Interviewer: The target is the tail assembly chaperone: MTNTVKSVASLKSLLVPSKEVEADFPGFPGFKVKLSFLARETLVNIRKKATKVSFKSRQGMVEELNDDAFLEMYVQHAIKGWSGLKIAYLELLAPIDISGQDLEAELEYSAENALFLMKNSKEFDSWVSEQVGDLGNFQTSSAKK

The starting minibinder is: SEERERAKRAILAAHRRRLENGMTIGKALRRLMLAAVDYGLEEILSSDHPVMKAVKEIVEELQ

Computed backbone of the complex, before any changes:
């Protein structure tokens, strides 16, 4: 009698879904951003939640992505933290008035602050999206030689 | 002066509105990621793939 194990797990359920890396933000010494791999299932779910479905009489079901809703959920999953974000850097990243602020102080990570930078800094937005969109950045060092 | 500070804030607000209304490189990259996932083409999302190299060159040129 073979021990027939009734496997209920697909290989997809065995994938490691959340790998995080820390990357230096270019041009801003000490500014490091913690980024997370976005598993296929997560991206599909975010897209589904951000998609408006409507019925057009001649086209049938039409799907339209709400870019703002998608970005909010994307940021929640893609950016997990940061360190070394000096207040002085903010004026160079976004149209922010930092008059009267302690320029050597650091802005703490929060989901709200991360979303703000994604919405208001082309440089931060493009860099994060490039880093997260390159899945090679999240490969383990298991490429042993 | 107060007038100068008000003008500065107005300029910064106008700049922010411009950013909110346009297609950005980041938005385009996120849509590329979604398309790759939708069609099972995730292999193009690696740093060594010619598509990703081309995308990074375009992003660099537009910045």
């Amino acid at each position: 009698m073979t021990n027939t194990v009734k496997s209920v797990a697909s290989l997809k359920s065995l994938l490691v879904p959340s790998k995080e890396v820390e990357a230096d933000f270019p041009g801003f010494p000490g500014f490091k951003v913690k980024l997370s791999f976005l598993a296929r299932e997560t991206l599909v779910n975010i897209r589904k939640k951000a998609t408006k479905v409507s019925f057009k009489s001649r086209q049938g079901m039409v799907e339209e992505l709400n870019d703002d809703a998608f970005l909010e959920m994307y940021v929640q999953h893609a950016i997990k933290g940061w360190s070394g974000l000096k207040i002085a850097y903010l004026e160079l990243l976004a149209p922010i008035d930092i008059s009267g602020q302690d320029l050597e102080a650091e802005l703490e990570y929060s989901a709200e602050n991360a979303l703000f930078l994604m919405k208001n800094s082309k440089e931060f937005d493009s860099w994060v999206s490039e880093q997260v969109g390159d899945l090679g950045n999240f490969q383990t060092s298991s490429a042993k030689k | 002066s107060e007038e100068r500070e008000r003008a500065k804030r107005a300029i910064l607000a106008a700049h922010r509105r411009r950013l909110e209304n346009g297609m950005t490189i980041g938005k385009a990259l996120r849509r590329l990621m979604l398309a790759a996932v939708d069609y099972g083409l995730e292999e193009i999302l690696s740093s060594d793939h010619p598509v990703m190299k081309a995308v990074k060159e375009i992003v660099e040129e537009l910045q």

Designer: Every structure and binding outcome here comes from a computational prediction, not a measurement.

Interviewer: What happens on mutating the binder's arginine 16 to asparagine and lysine 27 to histidine?

Designer: Arg16, in helix 1, hydrogen-bonds to target Asn120, and Lys27, in helix 2, forms a salt bridge with target Asp67. The pair is predicted to be harmless but no improvement, so the starting design remains the template. Asn16 finds no lasting partner and His27 only grazes the target. New packing of binder Arg18 and Met33 against target Lys122 and Tyr74 may compensate.

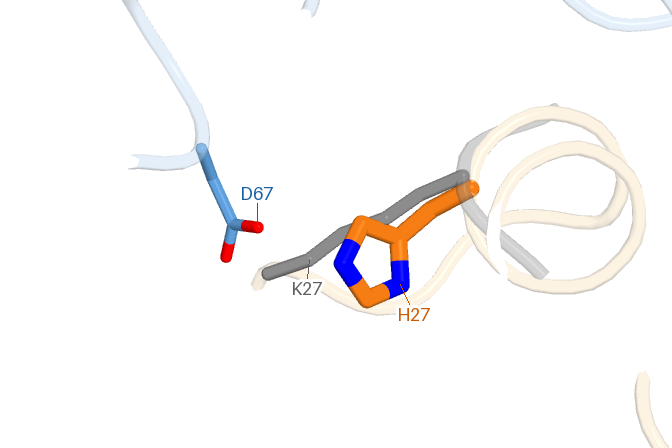
Lysine 27 to histidine near target Asp67, with the old side chain gray, the new one orange and target residues blue. Here and below, any dashes link polar atoms that lie close in one sampled model; only those that persist from model to model count as bonds in the text.

Interviewer: And lysine 27 to tyrosine, alone?

Designer: Replacing that same partner of target Asp67 is expected to reduce affinity. The candidate has no reliable bound position. Since histidine also gives up the salt bridge, tyrosine's bulk may be the trouble.

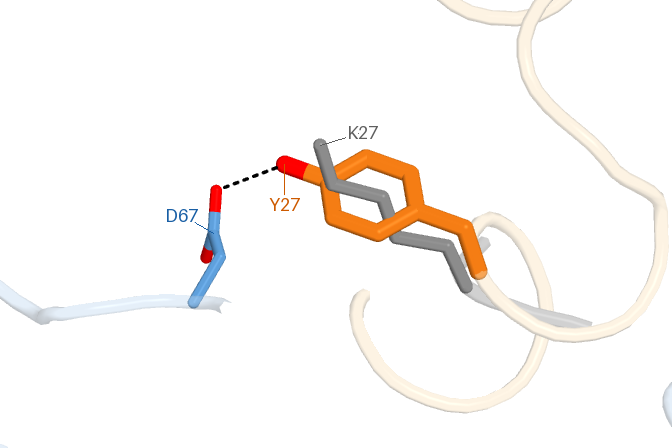
Lysine 27 to tyrosine near target Asp67.

Interviewer: What about arginine 31 to lysine with leucine 34 to glycine?

Designer: Both lie in helix 2, where Arg31 pairs with target Asp67 and Leu34 rests against target Leu43, Arg47 and Phe70. The combination is computed to be unfavorable, and its placement is uncertain. Glycine removes a hydrophobic side chain and can loosen a helix, while lysine has a shorter reach, so either could contribute.

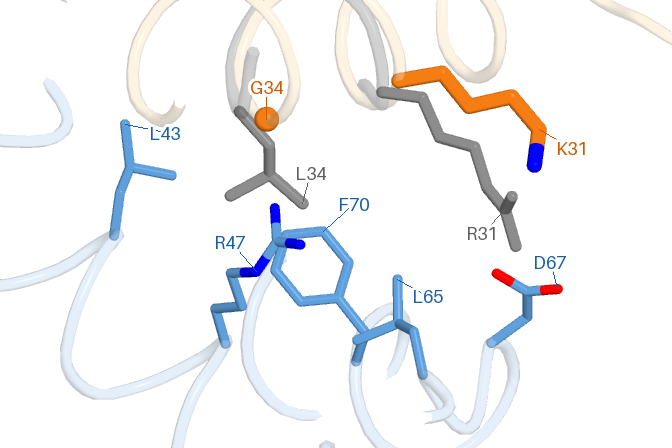
Leucine 34 to glycine and arginine 31 to lysine, overlaid on the template's pose beside target Leu43, Arg47, Asp67 and Phe70.

Interviewer: Glycine 26 to leucine with serine 46 to asparagine?

Designer: Gly26, in helix 2, skims target Asp125, Ser126 and Ser129, and Ser46, in a loop, brushes target Asp134. This candidate is predicted to be harmful, with no dependable binding geometry. Leucine may not fit so near the target helix, though the two effects cannot be separated.

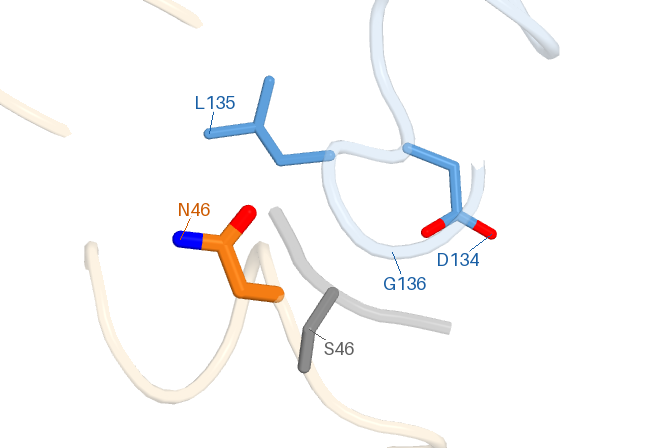
Serine 46 to asparagine, overlaid on the template's pose beside target Asp134, Leu135 and Gly136.

Interviewer: How does glutamine 63 to leucine fare?

Designer: Gln63 ends the binder and makes no consistent target contact. The mutation is predicted to be damaging. No clear bound arrangement emerges, and the contacts do not explain why.

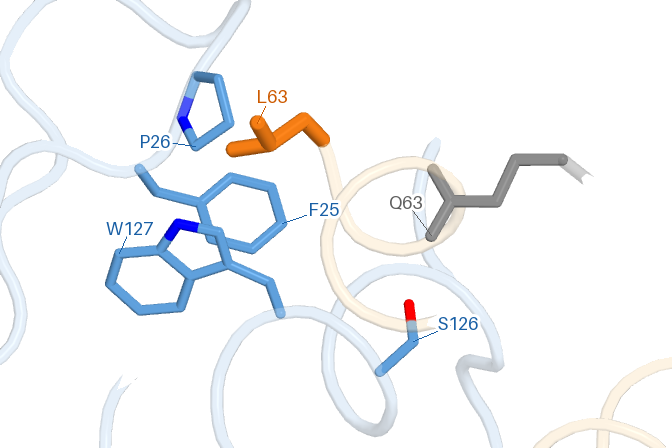
Glutamine 63 to leucine, overlaid on the template's pose with target Phe25, Pro26, Ser126 and Trp127.

Interviewer: And methionine 33 to glutamine?

Designer: Met33, in helix 2, lies against target Leu43, Val132 and Gly133. Glutamine is expected to enhance affinity greatly, and this candidate becomes the template. Gln33 hydrogen-bonds to target Tyr74 and the backbone of target Ser129, probably satisfying polar groups that the similarly sized methionine cannot. Binder Ser47 and Met52 also gain contact with target Glu130, while binder Lys27 loses its packing on target Asp67.

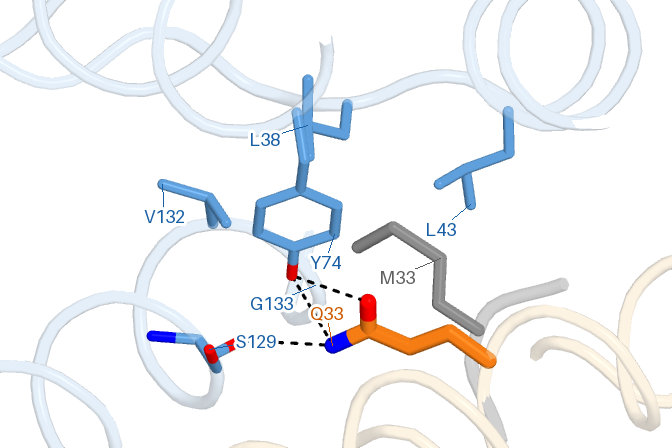
Methionine 33 to glutamine among target Leu43, Tyr74, Ser129, Val132 and Gly133.

Interviewer: What of histidine 15 to phenylalanine with lysine 27 to alanine?

Designer: In this template His15, in helix 1, has no stable target contact, and Lys27 retains its salt bridge to target Asp67. The pair is predicted to be highly advantageous, and both are carried forward. Phe15 has no steady partner either, and Ala27 just brushes target Asp125. Binder Val37 loses a backbone hydrogen bond to target Arg40, and binder Ser47 leaves target Glu130. These contacts do not account for the gain, and neither mutation can be credited alone.

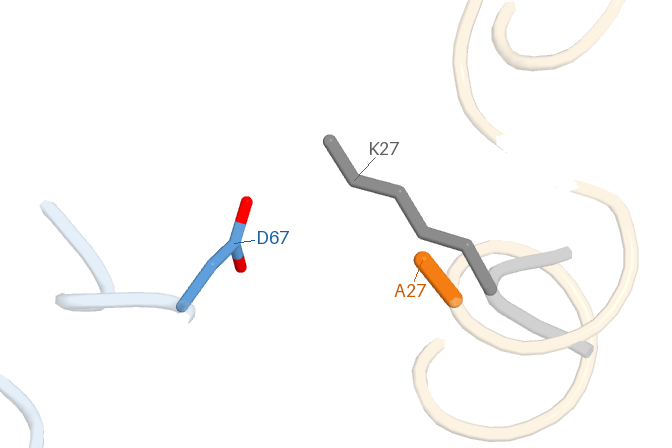
Lysine 27 to alanine near target Asp67.

Interviewer: Aspartate 38 to tyrosine?

Designer: Asp38, in helix 2, forms a salt bridge with target Arg47. Tyrosine is computed to be strongly unfavorable, leaving the binder without a trustworthy position. A large neutral ring presumably cannot replace the charge pairing.

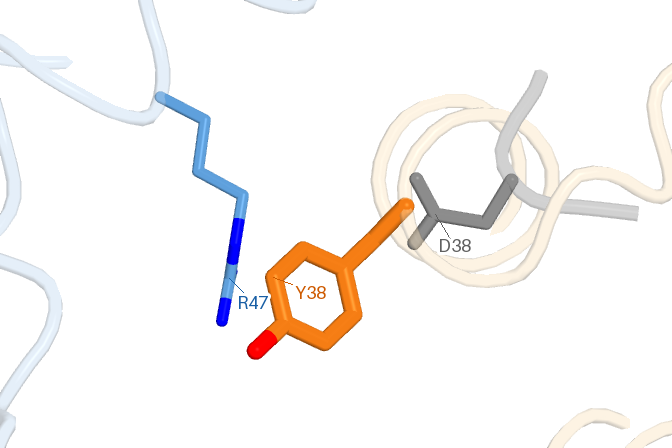
Aspartate 38 to tyrosine near target Arg47.

Interviewer: How about isoleucine 25 to proline with serine 47 to alanine?

Designer: Ile25 begins helix 2 and leans on target Ser126. Ser47, in a loop, hydrogen-bonds to target Asp134 through both backbone and side chain. Together the mutations are predicted to be helpful, and they join the template. Pro25 only skims target Ser126, Ala47 keeps the backbone bond, and binder Val37 regains its bond to target Arg40. Proline often suits the start of a helix, which may help, but its effect is not isolated.

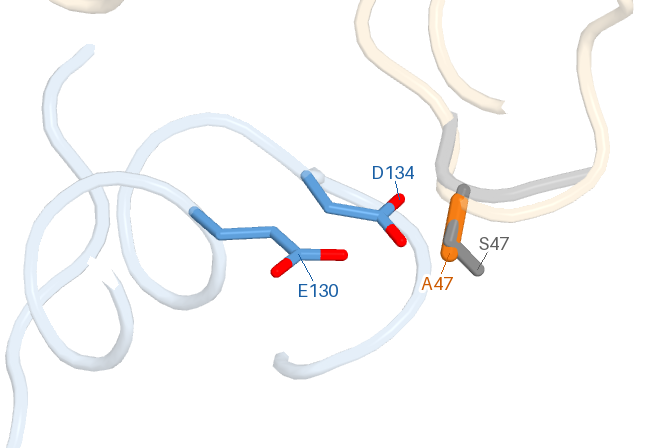
Serine 47 to alanine near target Glu130 and Asp134.

Interviewer: Aspartate 38 to tryptophan with glutamate 42 to tryptophan?

Designer: Asp38 pairs with target Arg47, and Glu42, in helix 3, with target Arg40. This candidate is expected to reduce affinity sharply. Trp38 holds no lasting contact, Trp42 lies against target Arg40, and binder Val37 loses its backbone bond. Aromatic packing seems a poor exchange for the salt bridges.

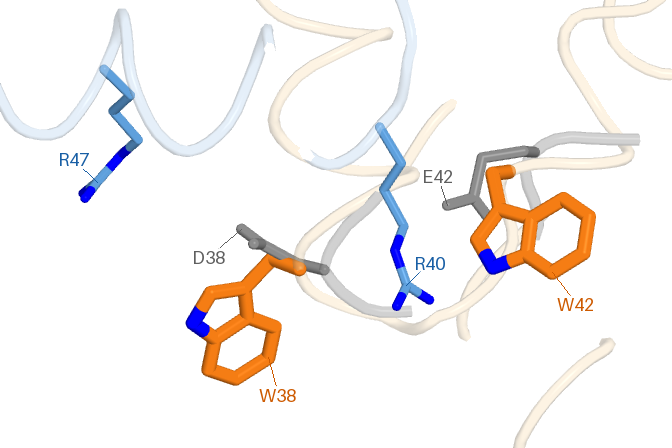
Glutamate 42 and aspartate 38 to tryptophan, near target Arg40 and Arg47.

Interviewer: What does valine 37 to tryptophan do?

Designer: Val37, in helix 2, nestles against target Arg40 besides making that backbone bond. Tryptophan is predicted to be very damaging. It touches target Phe37 and Arg40, but the backbone bond goes, as do binder Glu42's salt bridge and binder Arg30's contact with target Leu71. The large ring probably displaces its neighbors.

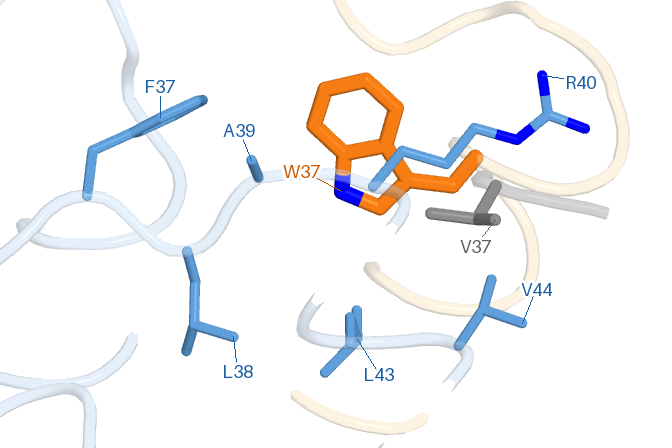
Valine 37 to tryptophan among target Phe37, Arg40, Leu43 and Val44.

Interviewer: Proline 25 to glutamate with leucine 34 to phenylalanine?

Designer: Pro25 lightly touches target Ser126, while Leu34 sits among target Leu43, Arg47 and Phe70. The result is computed to be highly unfavorable. Glu25 packs against target Ser126, but Phe34 keeps only target Arg47. A rigid ring may fit this hydrophobic patch poorly, although losing proline could also matter.

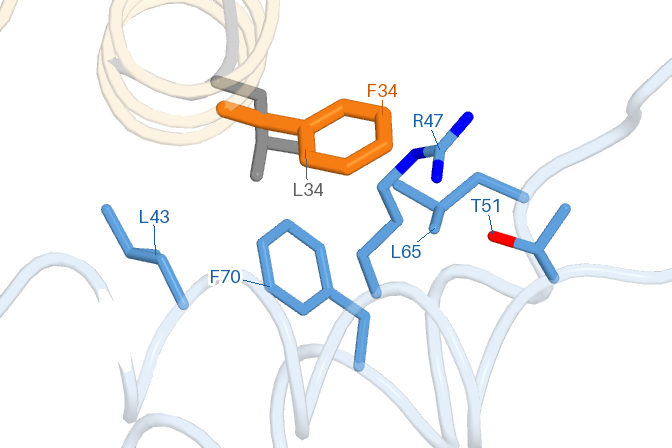
Leucine 34 to phenylalanine among target Leu43, Arg47 and Phe70.

Interviewer: And aspartate 38 to asparagine?

Designer: Here only the partner of target Arg47 changes, and that is predicted to be very harmful. Asn38 scarcely reaches the arginine. Because asparagine has nearly aspartate's shape, negative charge is probably what counts, consistent with tyrosine and tryptophan here.

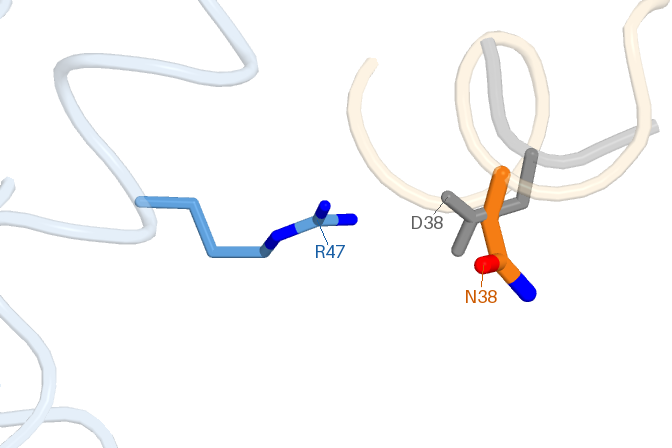
Aspartate 38 to asparagine near target Arg47.

Interviewer: Arginine 30 to glutamate?

Designer: Arg30, in helix 2, packs against target Phe70, Leu71 and Tyr74, forms a salt bridge with target Asp125 and hydrogen-bonds to target Ser129. Reversing its charge is expected to reduce affinity greatly, and no convincing complex results. The shorter glutamate likely loses packing and repels target Asp125.

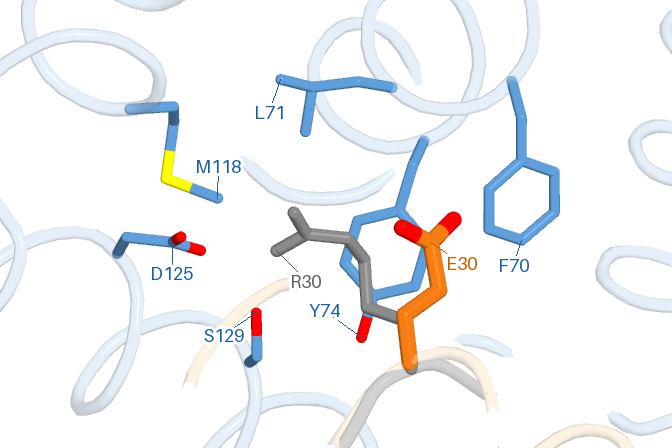
Arginine 30 to glutamate, overlaid on the template's pose among target Phe70, Leu71, Tyr74, Asp125 and Ser129.

Interviewer: What about leucine 29 to phenylalanine with methionine 52 to isoleucine?

Designer: Leu29, in helix 2, rests on target Ser129 and Glu130, and Met52, in helix 4, on that same glutamate. The pair is computed to be unfavorable. Phe29 keeps leucine's partners, whereas Ile52 loses steady contact. Isoleucine's shorter reach may be responsible, but phenylalanine could share the blame.

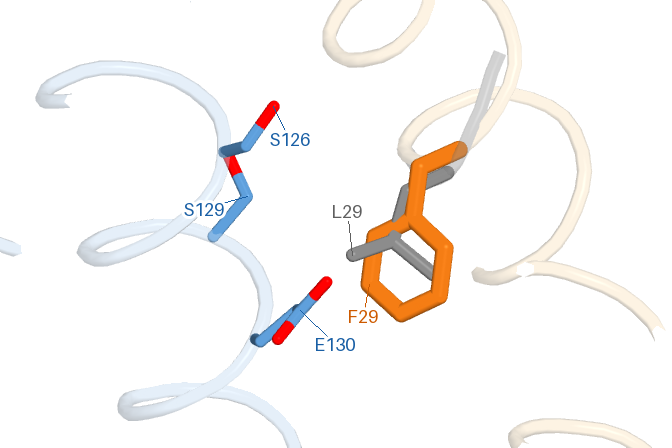
Leucine 29 to phenylalanine near target Ser126, Ser129 and Glu130.

Interviewer: Threonine 24 to arginine with leucine 45 to serine?

Designer: Thr24, in a loop, grazes target Lys122 and Asp125, and Leu45, in helix 3, brushes target Gly133 and Asp134. This candidate is predicted to be harmful. Arg24 hydrogen-bonds to the backbone of target Lys119 and Ser45 lies against target Gly133, so the contacts offer no clear explanation.

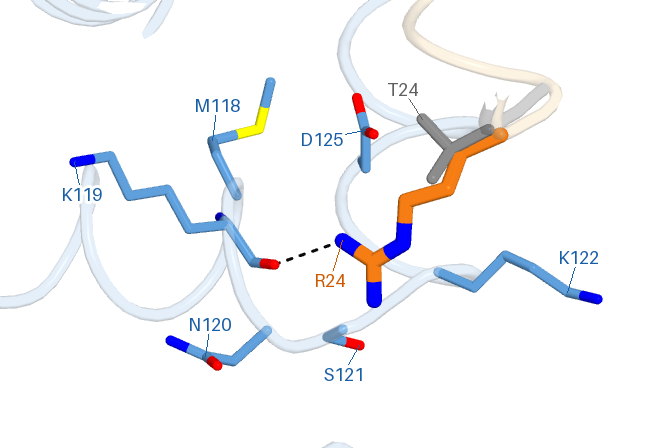
Threonine 24 to arginine near target Lys119, Lys122 and Asp125.

Interviewer: Which design comes out best overall?

Designer: The template carrying Phe15, Pro25, Ala27, Gln33 and Ala47. Its interface is confidently modelled, and together these mutations are expected to enhance affinity greatly over the start. Its sequence is: SEERERAKRAILAAFRRRLENGMTPGAALRRLQLAAVDYGLEEILSADHPVMKAVKEIVEELQ

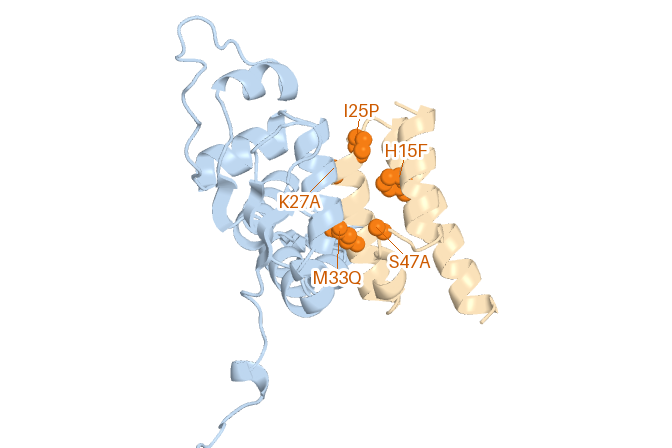
The final complex, with the target pale blue, the binder pale orange and side chains that differ from the start as orange spheres.

Interviewer: What does this target want from a binder?

Designer: The predictions favor an interface carried by helix 2. Binder Arg30 supplies a long, positive side chain that crosses target Phe70, Leu71 and Tyr74 to reach Asp125. Position 33 prefers glutamine's hydrogen bonds to methionine's packing, and position 38 wants a negative charge facing target Arg47. Moderately sized aliphatic side chains appear to suit positions 29, 34 and 37.

Around that core, binder Arg31, Glu42 and Lys56 pair with target Asp67, Arg40 and Glu130, respectively. Binder Met52 also rests on target Glu130, and the backbone of binder Ala47 bonds to target Asp134. The predictions favor keeping Phe15 with Ala27, and Pro25 with Ala47, as pairs.

They argue against reversing the charge at binder position 30, neutralizing 38, or placing large aromatics at 27 or 37. Less certainly, since the evidence comes from paired mutations, they also discourage bulk at 26 and glycine or phenylalanine at 34.